# Minibinder variants against nucleoid-associated protein AB57_1909

The target was nucleoid-associated protein AB57_1909 from Acinetobacter baumannii.

Target sequence: MNINMLMQQAQRMQKDMESNIKKAKEELAQTEVHAEAGGGLVKVTMTGRYIVKRIEINPELLQDEPDMIEDLIAAAVNDAVRQAEVVSEEKMQKANSGMGLPPGLAGMF

Starting binder sequence: SSGRRRLTREEREERVRKFRRAVQLAAEVGEKYGPRAQMIAVAKALRAIVEGAEELDKLIEELKRLL

Structure prediction before any mutation:
């Protein structure tokens, strides 16, 4: 294997990795996580790209003090972010799986 | 707490319905303009649901004009 073929293989690996990451981001944009707070009084739906799609508030919660409403919403959103981080990490790990040296070079490094 | 007017069931349901609409539009704004724009819109919706249905109406019209 000459140096030019090695460089071409490295370029293909880089393009494949970029494509896998782009596809993973597109799939994360279509993946939803669901979080709740207050025993379901606030429900948040968020994508794997951290877009809040929906916040559902039980109407009875609006009789409570504004601080309570705000605290439950913050709790639900923070939990949604944590769930989205897990999904994003898993998807990105799969997109990176199989990244390695070209087969003819594995023993050289 | 004391001294605050209680909302009727209809008023609460109206606010929640308008808030849901505002969050849906904020998500569309986020898709079009990026996550910072969505965060601003969501923050405005969170303030507006506490303030009242009129504030939610204003936000909904603002978000529609961006789309």

All structures and outcomes described here were computed from models of the binding interface, and none was measured.

## The binder's first two helices

The first mutant combined S1M, at the binder's N-terminus, with R12K in helix 1. Neither original residue had assignable contacts, because the starting design could not be placed reliably on the target. The mutant ranked about the same, leaving the start as the running best. Its placement was also uncertain, so no structural explanation was available.

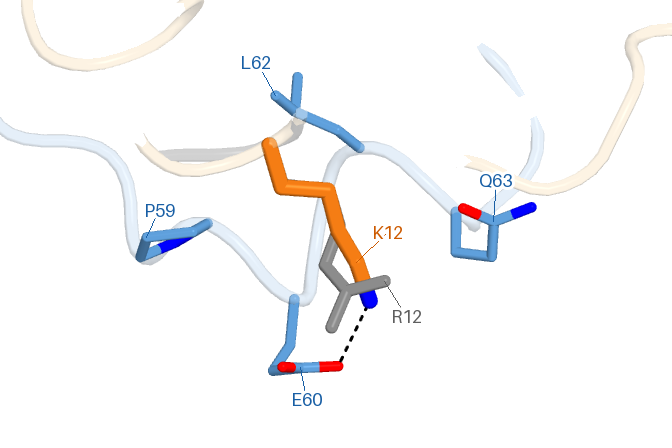
R12K near target P59, E60, L62 and Q63, with the old side chain in gray, the new one in orange and target residues in blue. Dashes in these pictures mark polar contacts in a single prediction; the text follows the consensus of the predictions, so the two can differ.

R20Y and V23I changed two helix 1 residues whose partners were likewise undefined. The ranking was essentially unchanged, and neither mutation was kept. Adding an aromatic ring and a slightly larger aliphatic group left the binding mode unresolved.

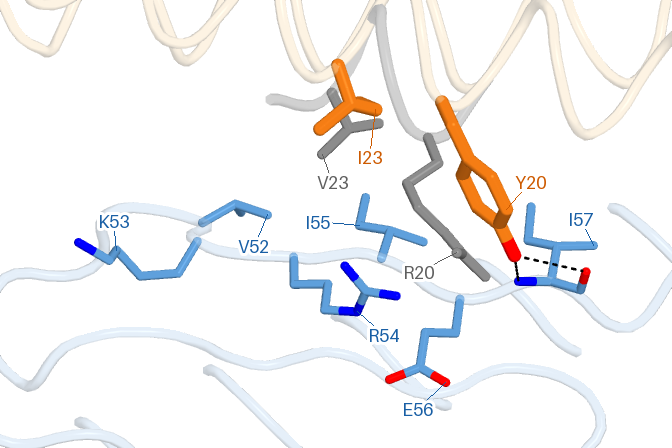
R20Y and V23I beside target residues V52 to I57.

In helix 2, Q38N and R47K replaced residues that also lacked assignable contacts. This mutant ranked far better and became the running best. The binder now had a defined position, in which N38 lay against target I51 and V52 and hydrogen-bonded to the V52 backbone, while binder K47 had no consistent partner. Asparagine is one methylene shorter than glutamine and may have held its amide at a suitable distance from this target loop, although the two mutations were not tested separately.

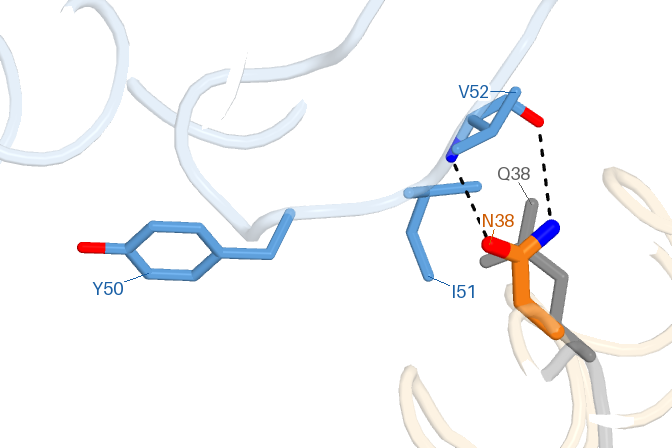
Q38N beside target Y50, I51 and V52.

## Contacts with target P59 to Q63 and I51 to K53

R12W was paired with M39V. Binder R12 had rested against target P59, L62 and Q63 and formed a salt bridge with E60, whereas binder M39 had only grazed target V52. Predicted binding was far weaker, and the pair was dropped. The complex no longer had a dependable arrangement. A bulky indole may have fitted poorly, or the β-branched valine may have disturbed helix 2, but the structure could not distinguish these possibilities.

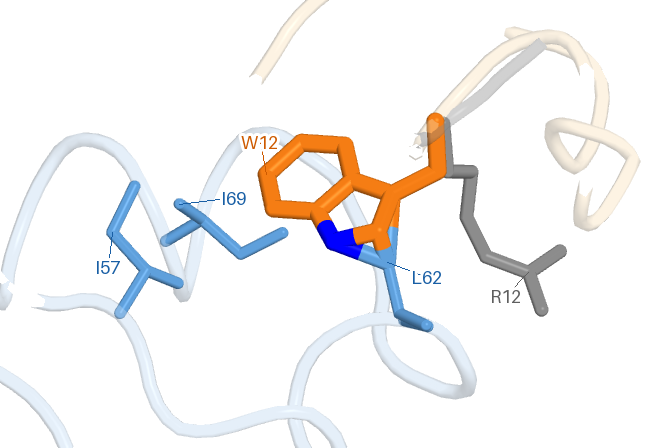
R12W with target I57, L62 and I69, the earlier binder superimposed on the mutant's pose.

R12E and K64E reversed two charges, that of the arginine paired with target E60 and that of a helix 3 lysine with no regular partner. The mutant came out about level with the running best and was not retained. Binder E12 still touched target P59, L62 and Q63 and hydrogen-bonded to Q63. Binder S1 and R4 also reached target E65 and P66, respectively, and these additions may have offset the missing salt bridge.

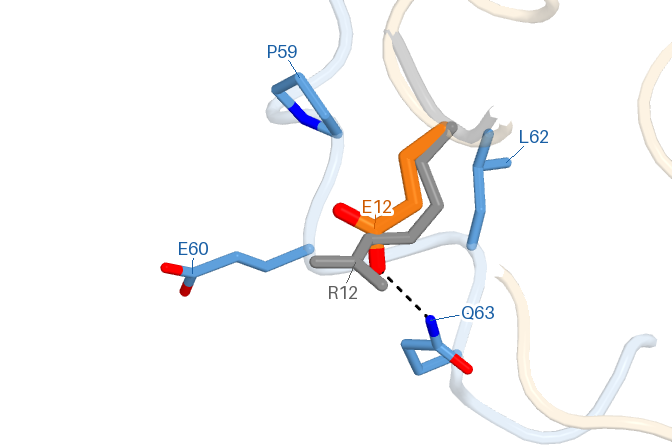
R12E among target P59, E60, L62 and Q63.

Another mutant shortened the same arginine with R12A and enlarged a residue lying against target K53 with A27V. Little change in affinity was predicted, and the running best stood. Binder A12 still met target P59, L62 and Q63, and binder V27 met target K53. The salt bridges to target E60 and K53 disappeared, while the binder's N-terminal loop gained contacts with target D67. Those ion pairs therefore seemed dispensable in this setting.

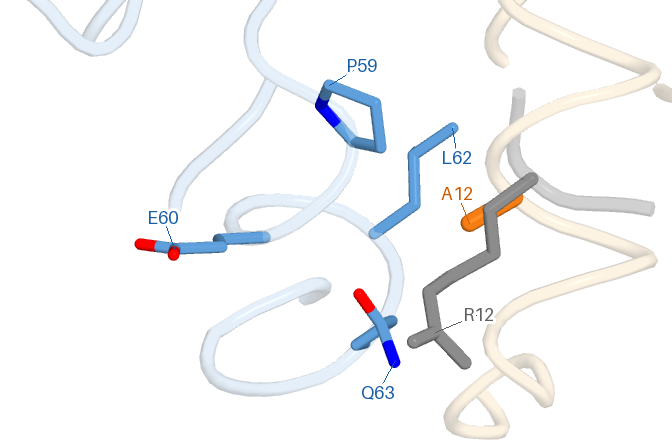
R12A among target P59, E60, L62 and Q63.

N38G removed the side chain that engaged target I51 and V52, and L59I altered a binder helix 3 residue without a lasting target contact. The mutant ranked worse and was set aside. Neither new residue engaged the target consistently, and binder P35 and A27 lost their respective contacts with target I51 and K53. Loss of the asparagine's hydrogen bond and packing was the likeliest cause, though an effect of L59I could not be excluded.

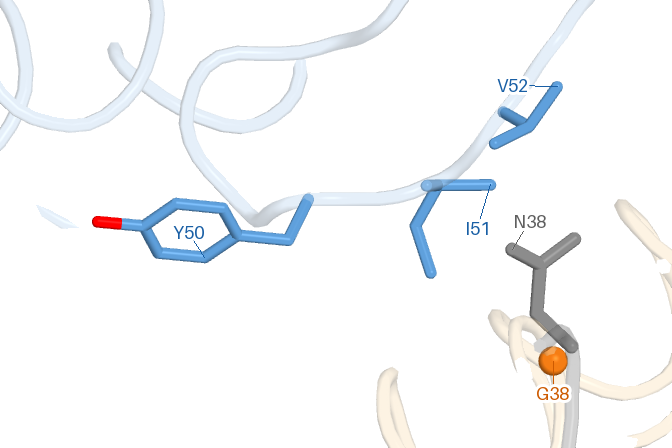
N38G beside target Y50, I51 and V52.

G3S changed a loop residue with no settled partner, and R12M replaced the arginine that spanned target P59, E60, L62 and Q63. The pair came out slightly ahead in the prediction and was carried forward. Binder M12 lay against the same residues without a salt bridge, and S3 remained unengaged. New contacts joined binder R4 to target P66, binder R6 to target Q63 and binder L46 to target E70, so the small gain may have reflected adjustments across the interface.

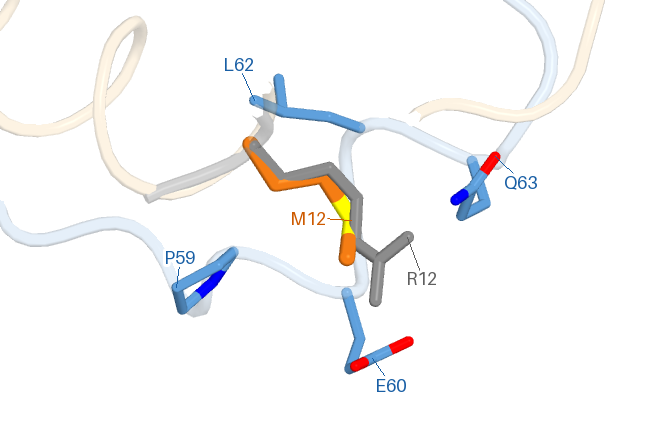
R12M among target P59, E60, L62 and Q63.

V16I and A27P altered helix 1 residues that had touched target P59 and K53, respectively. Together they were predicted to destabilize the complex greatly, and neither was kept. Binder I16 reached target I57, P59 and L62, but binder P27 only skimmed target I51 to K53, and binder V23 lost contact with target I55. Proline lacks the backbone NH needed for helical hydrogen bonding, so distortion of helix 1 probably outweighed any benefit from isoleucine.

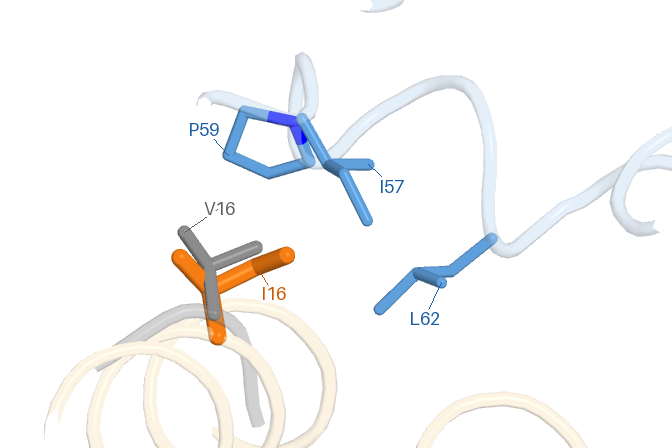
V16I beside target I57, P59 and L62.

M12E came with R15Q. The methionine had covered target P59, E60, L62 and Q63, and the arginine had leaned on target L62. This mutant fell behind in the prediction and was discarded. Binder E12 hydrogen-bonded to target Q63, but binder Q15 scarcely reached target L62, and a salt bridge from binder R9 to target E60 was lost. Because glutamate at position 12 had been tolerated earlier, reduced packing at position 15 or the combined loss of net positive charge near target E60 seemed the likelier cause.

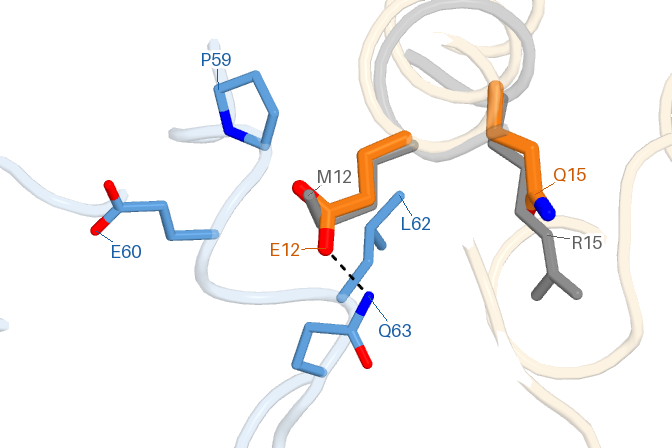
M12E and R15Q among target P59, E60, L62 and Q63.

A27D and N38Y replaced the alanine beside target K53 and the asparagine bonded to the backbone of target V52. The mutant ranked far worse and was not adopted. Its position on the target was too uncertain for contacts to be assigned. Tyrosine may have been too large for the asparagine's site, and aspartate, a poor helix former, may have weakened helix 1.

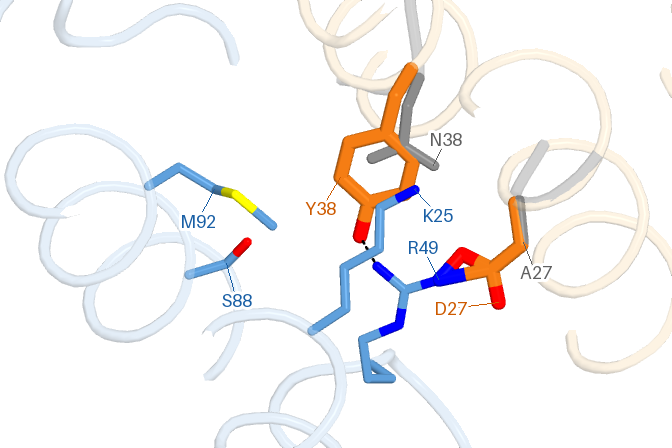
N38Y and A27D with target K25, R49, S88 and M92, the earlier binder superimposed on the mutant's pose.

## The binder's N-terminal loop

R4I and L7S both fell in the loop preceding helix 1, where R4 had touched target P66 and the L7 backbone had hydrogen-bonded to target Q63. The pair was expected to reduce affinity sharply and was rejected. Neither new residue held a target contact. Binder R6, R9 and M12 also lost their respective interactions with target Q63, E60 and P59, suggesting that the loop helped to position the start of helix 1.

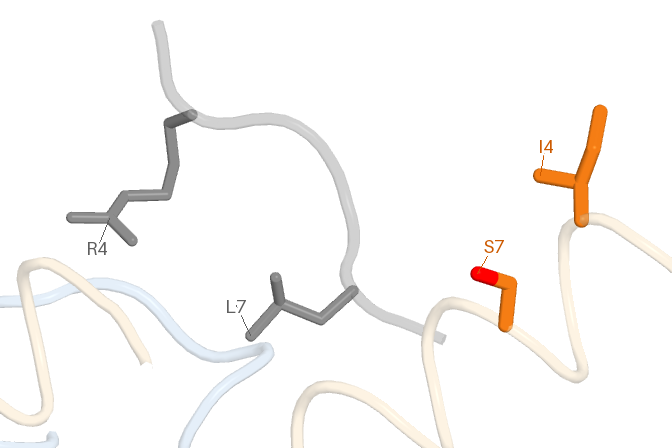
R4I and L7S, with the earlier binder superimposed on the mutant's pose.

R4V again replaced the arginine beside target P66, while R9H replaced the one paired with target E60. Predicted binding was probably weaker, so the running best was retained. Binder V4 found no stable partner, and H9 only brushed target E60. Both side chains were shorter than arginine, and histidine is mostly uncharged at neutral pH, which could account for the lost interactions.

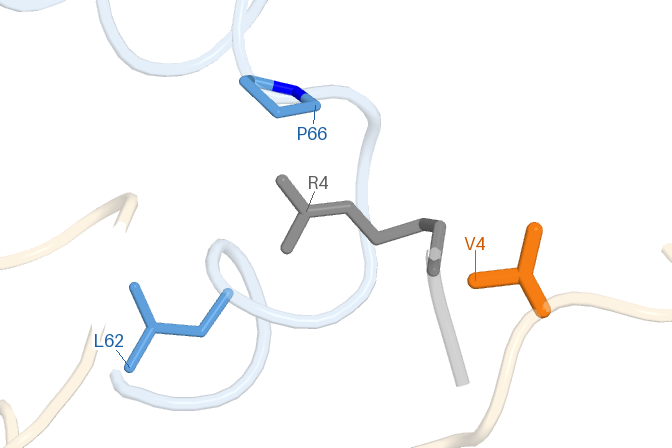
R4V near target L62 and P66.

## Helical contacts from target K53 to I73

M12A trimmed the methionine lying across target P59, E60, L62 and Q63, and E31K reversed the charge of the glutamate paired with target K53. The ranking hardly moved, and neither mutation was carried forward. Binder A12 kept the methionine's partners except E60, while binder K31 was disengaged. A new salt bridge from binder R6 to target D64 and a hydrogen bond from binder R9 to target Q63 may have compensated.

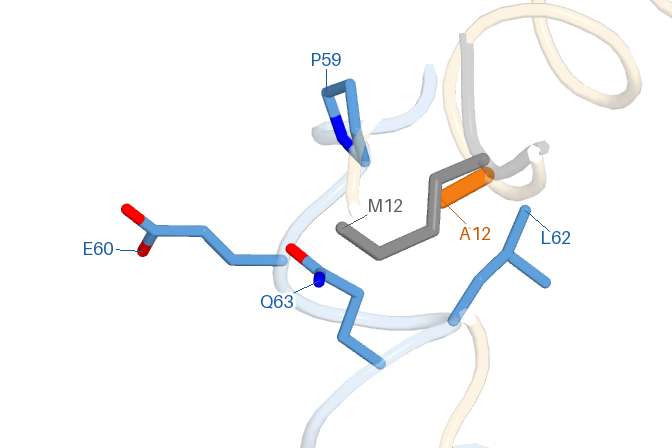
M12A among target P59, E60, L62 and Q63.

M12R returned arginine to that same site, and L46T changed a helix 2 leucine resting on target E70 and I73. The mutant ranked better and became the running best. Binder R12 regained its salt bridge with target E60 and hydrogen-bonded to the backbone of target P59. Binder T46 kept the leucine's partners, and binder V16 reached target I57. A smaller, more polar residue may have suited the edge of target E70. Since the reverse exchange at position 12 had accompanied a slight gain earlier, arginine alone could not be credited.

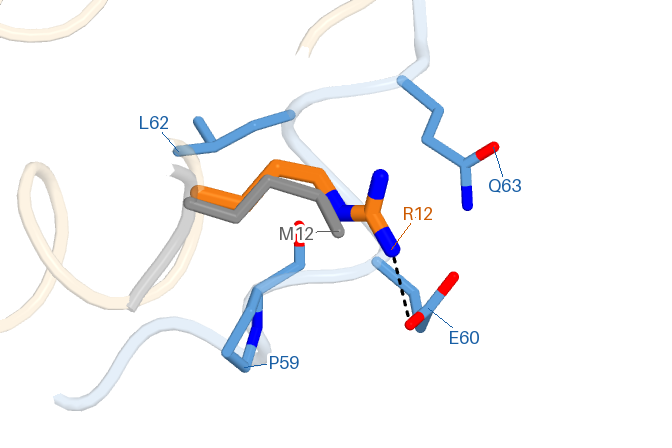
M12R among target P59, E60, L62 and Q63.

R12H replaced the arginine now bonded to target P59 and E60, and A27W replaced the alanine against target K53. Predicted binding was weaker, and both were dropped. Binder H12 touched only target L62 and Q63. Binder W27 still met target K53, but binder V16, P35 and V50 lost their respective contacts with target I57, I51 and P66. Histidine's shorter reach, a shift imposed by the bulky tryptophan, or both may have been responsible.

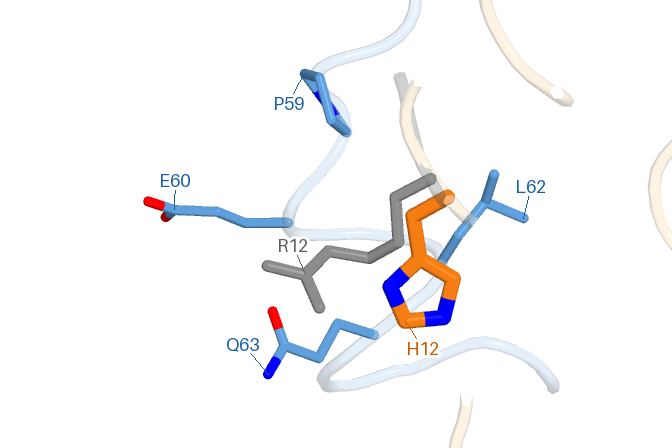
R12H among target P59, E60, L62 and Q63.

Q24G removed a side chain in marginal contact with target K53, and V50Y enlarged one nestled against target P66, I69 and E70. The mutant ranked about level with the running best and did not replace it. Binder Y50 exchanged the valine's packing for a hydrogen bond to target D67. Elsewhere, binder F19 gained contact with target I73 while binder V16 lost target I57, among other shifts that appeared to cancel out.

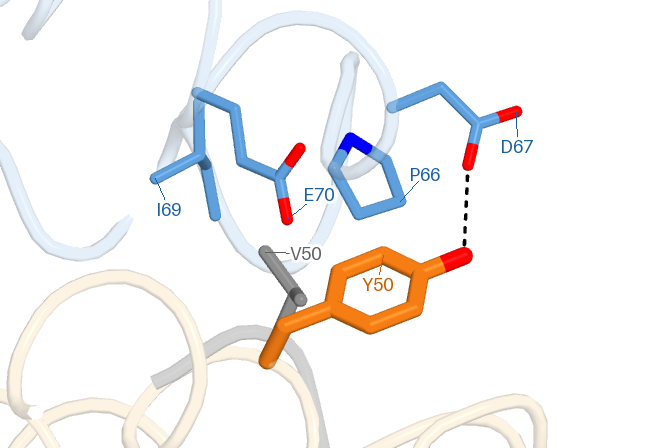
V50Y beside target P66, D67, I69 and E70.

## The interface as a whole

The best design overall carried G3S, Q38N, L46T and R47K. It ranked far better than the start, and its interface was predicted with confidence.

Final binder sequence: SSSRRRLTREEREERVRKFRRAVQLAAEVGEKYGPRANMIAVAKATKAIVEGAEELDKLIEELKRLL

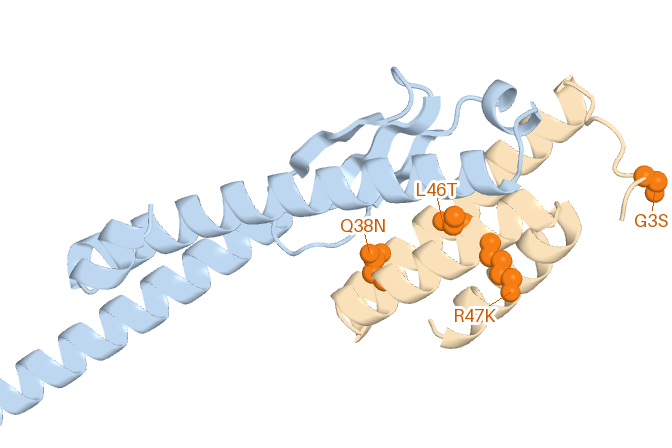
The final complex, with the target in pale blue, the binder in pale orange and side chains that differ from the start as orange spheres.

The predictions favored a largely nonpolar face spread over two binder helices. In helix 1, V16, F19 and V23 together covered target R54, I55, I57 and P59. In helix 2, P35 and V42 met the target loop from Y50 to V52, while binder M39, T46, I49 and V50 lay along helical target residues between L62 and V77.

The clearest polar preference was for asparagine at binder position 38, bonded to the backbone of target V52, although it was always varied alongside another residue. Position 12 was more permissive. Arginine complemented target E60 in the best design, but methionine, alanine and, in one pairing, glutamate were accommodated. Position 27 suited a small residue such as alanine or valine, and threonine was favored at position 46 together with R12. The salt bridge from binder E31 appeared replaceable.

The predictions disfavored mutants with proline, aspartate or tryptophan at binder position 27, glycine or tyrosine at 38, or an aromatic ring at 12. They also favored keeping binder R4, L7 and R15, and probably R9. Because every mutant carried two mutations, these preferences for individual positions remained inferences.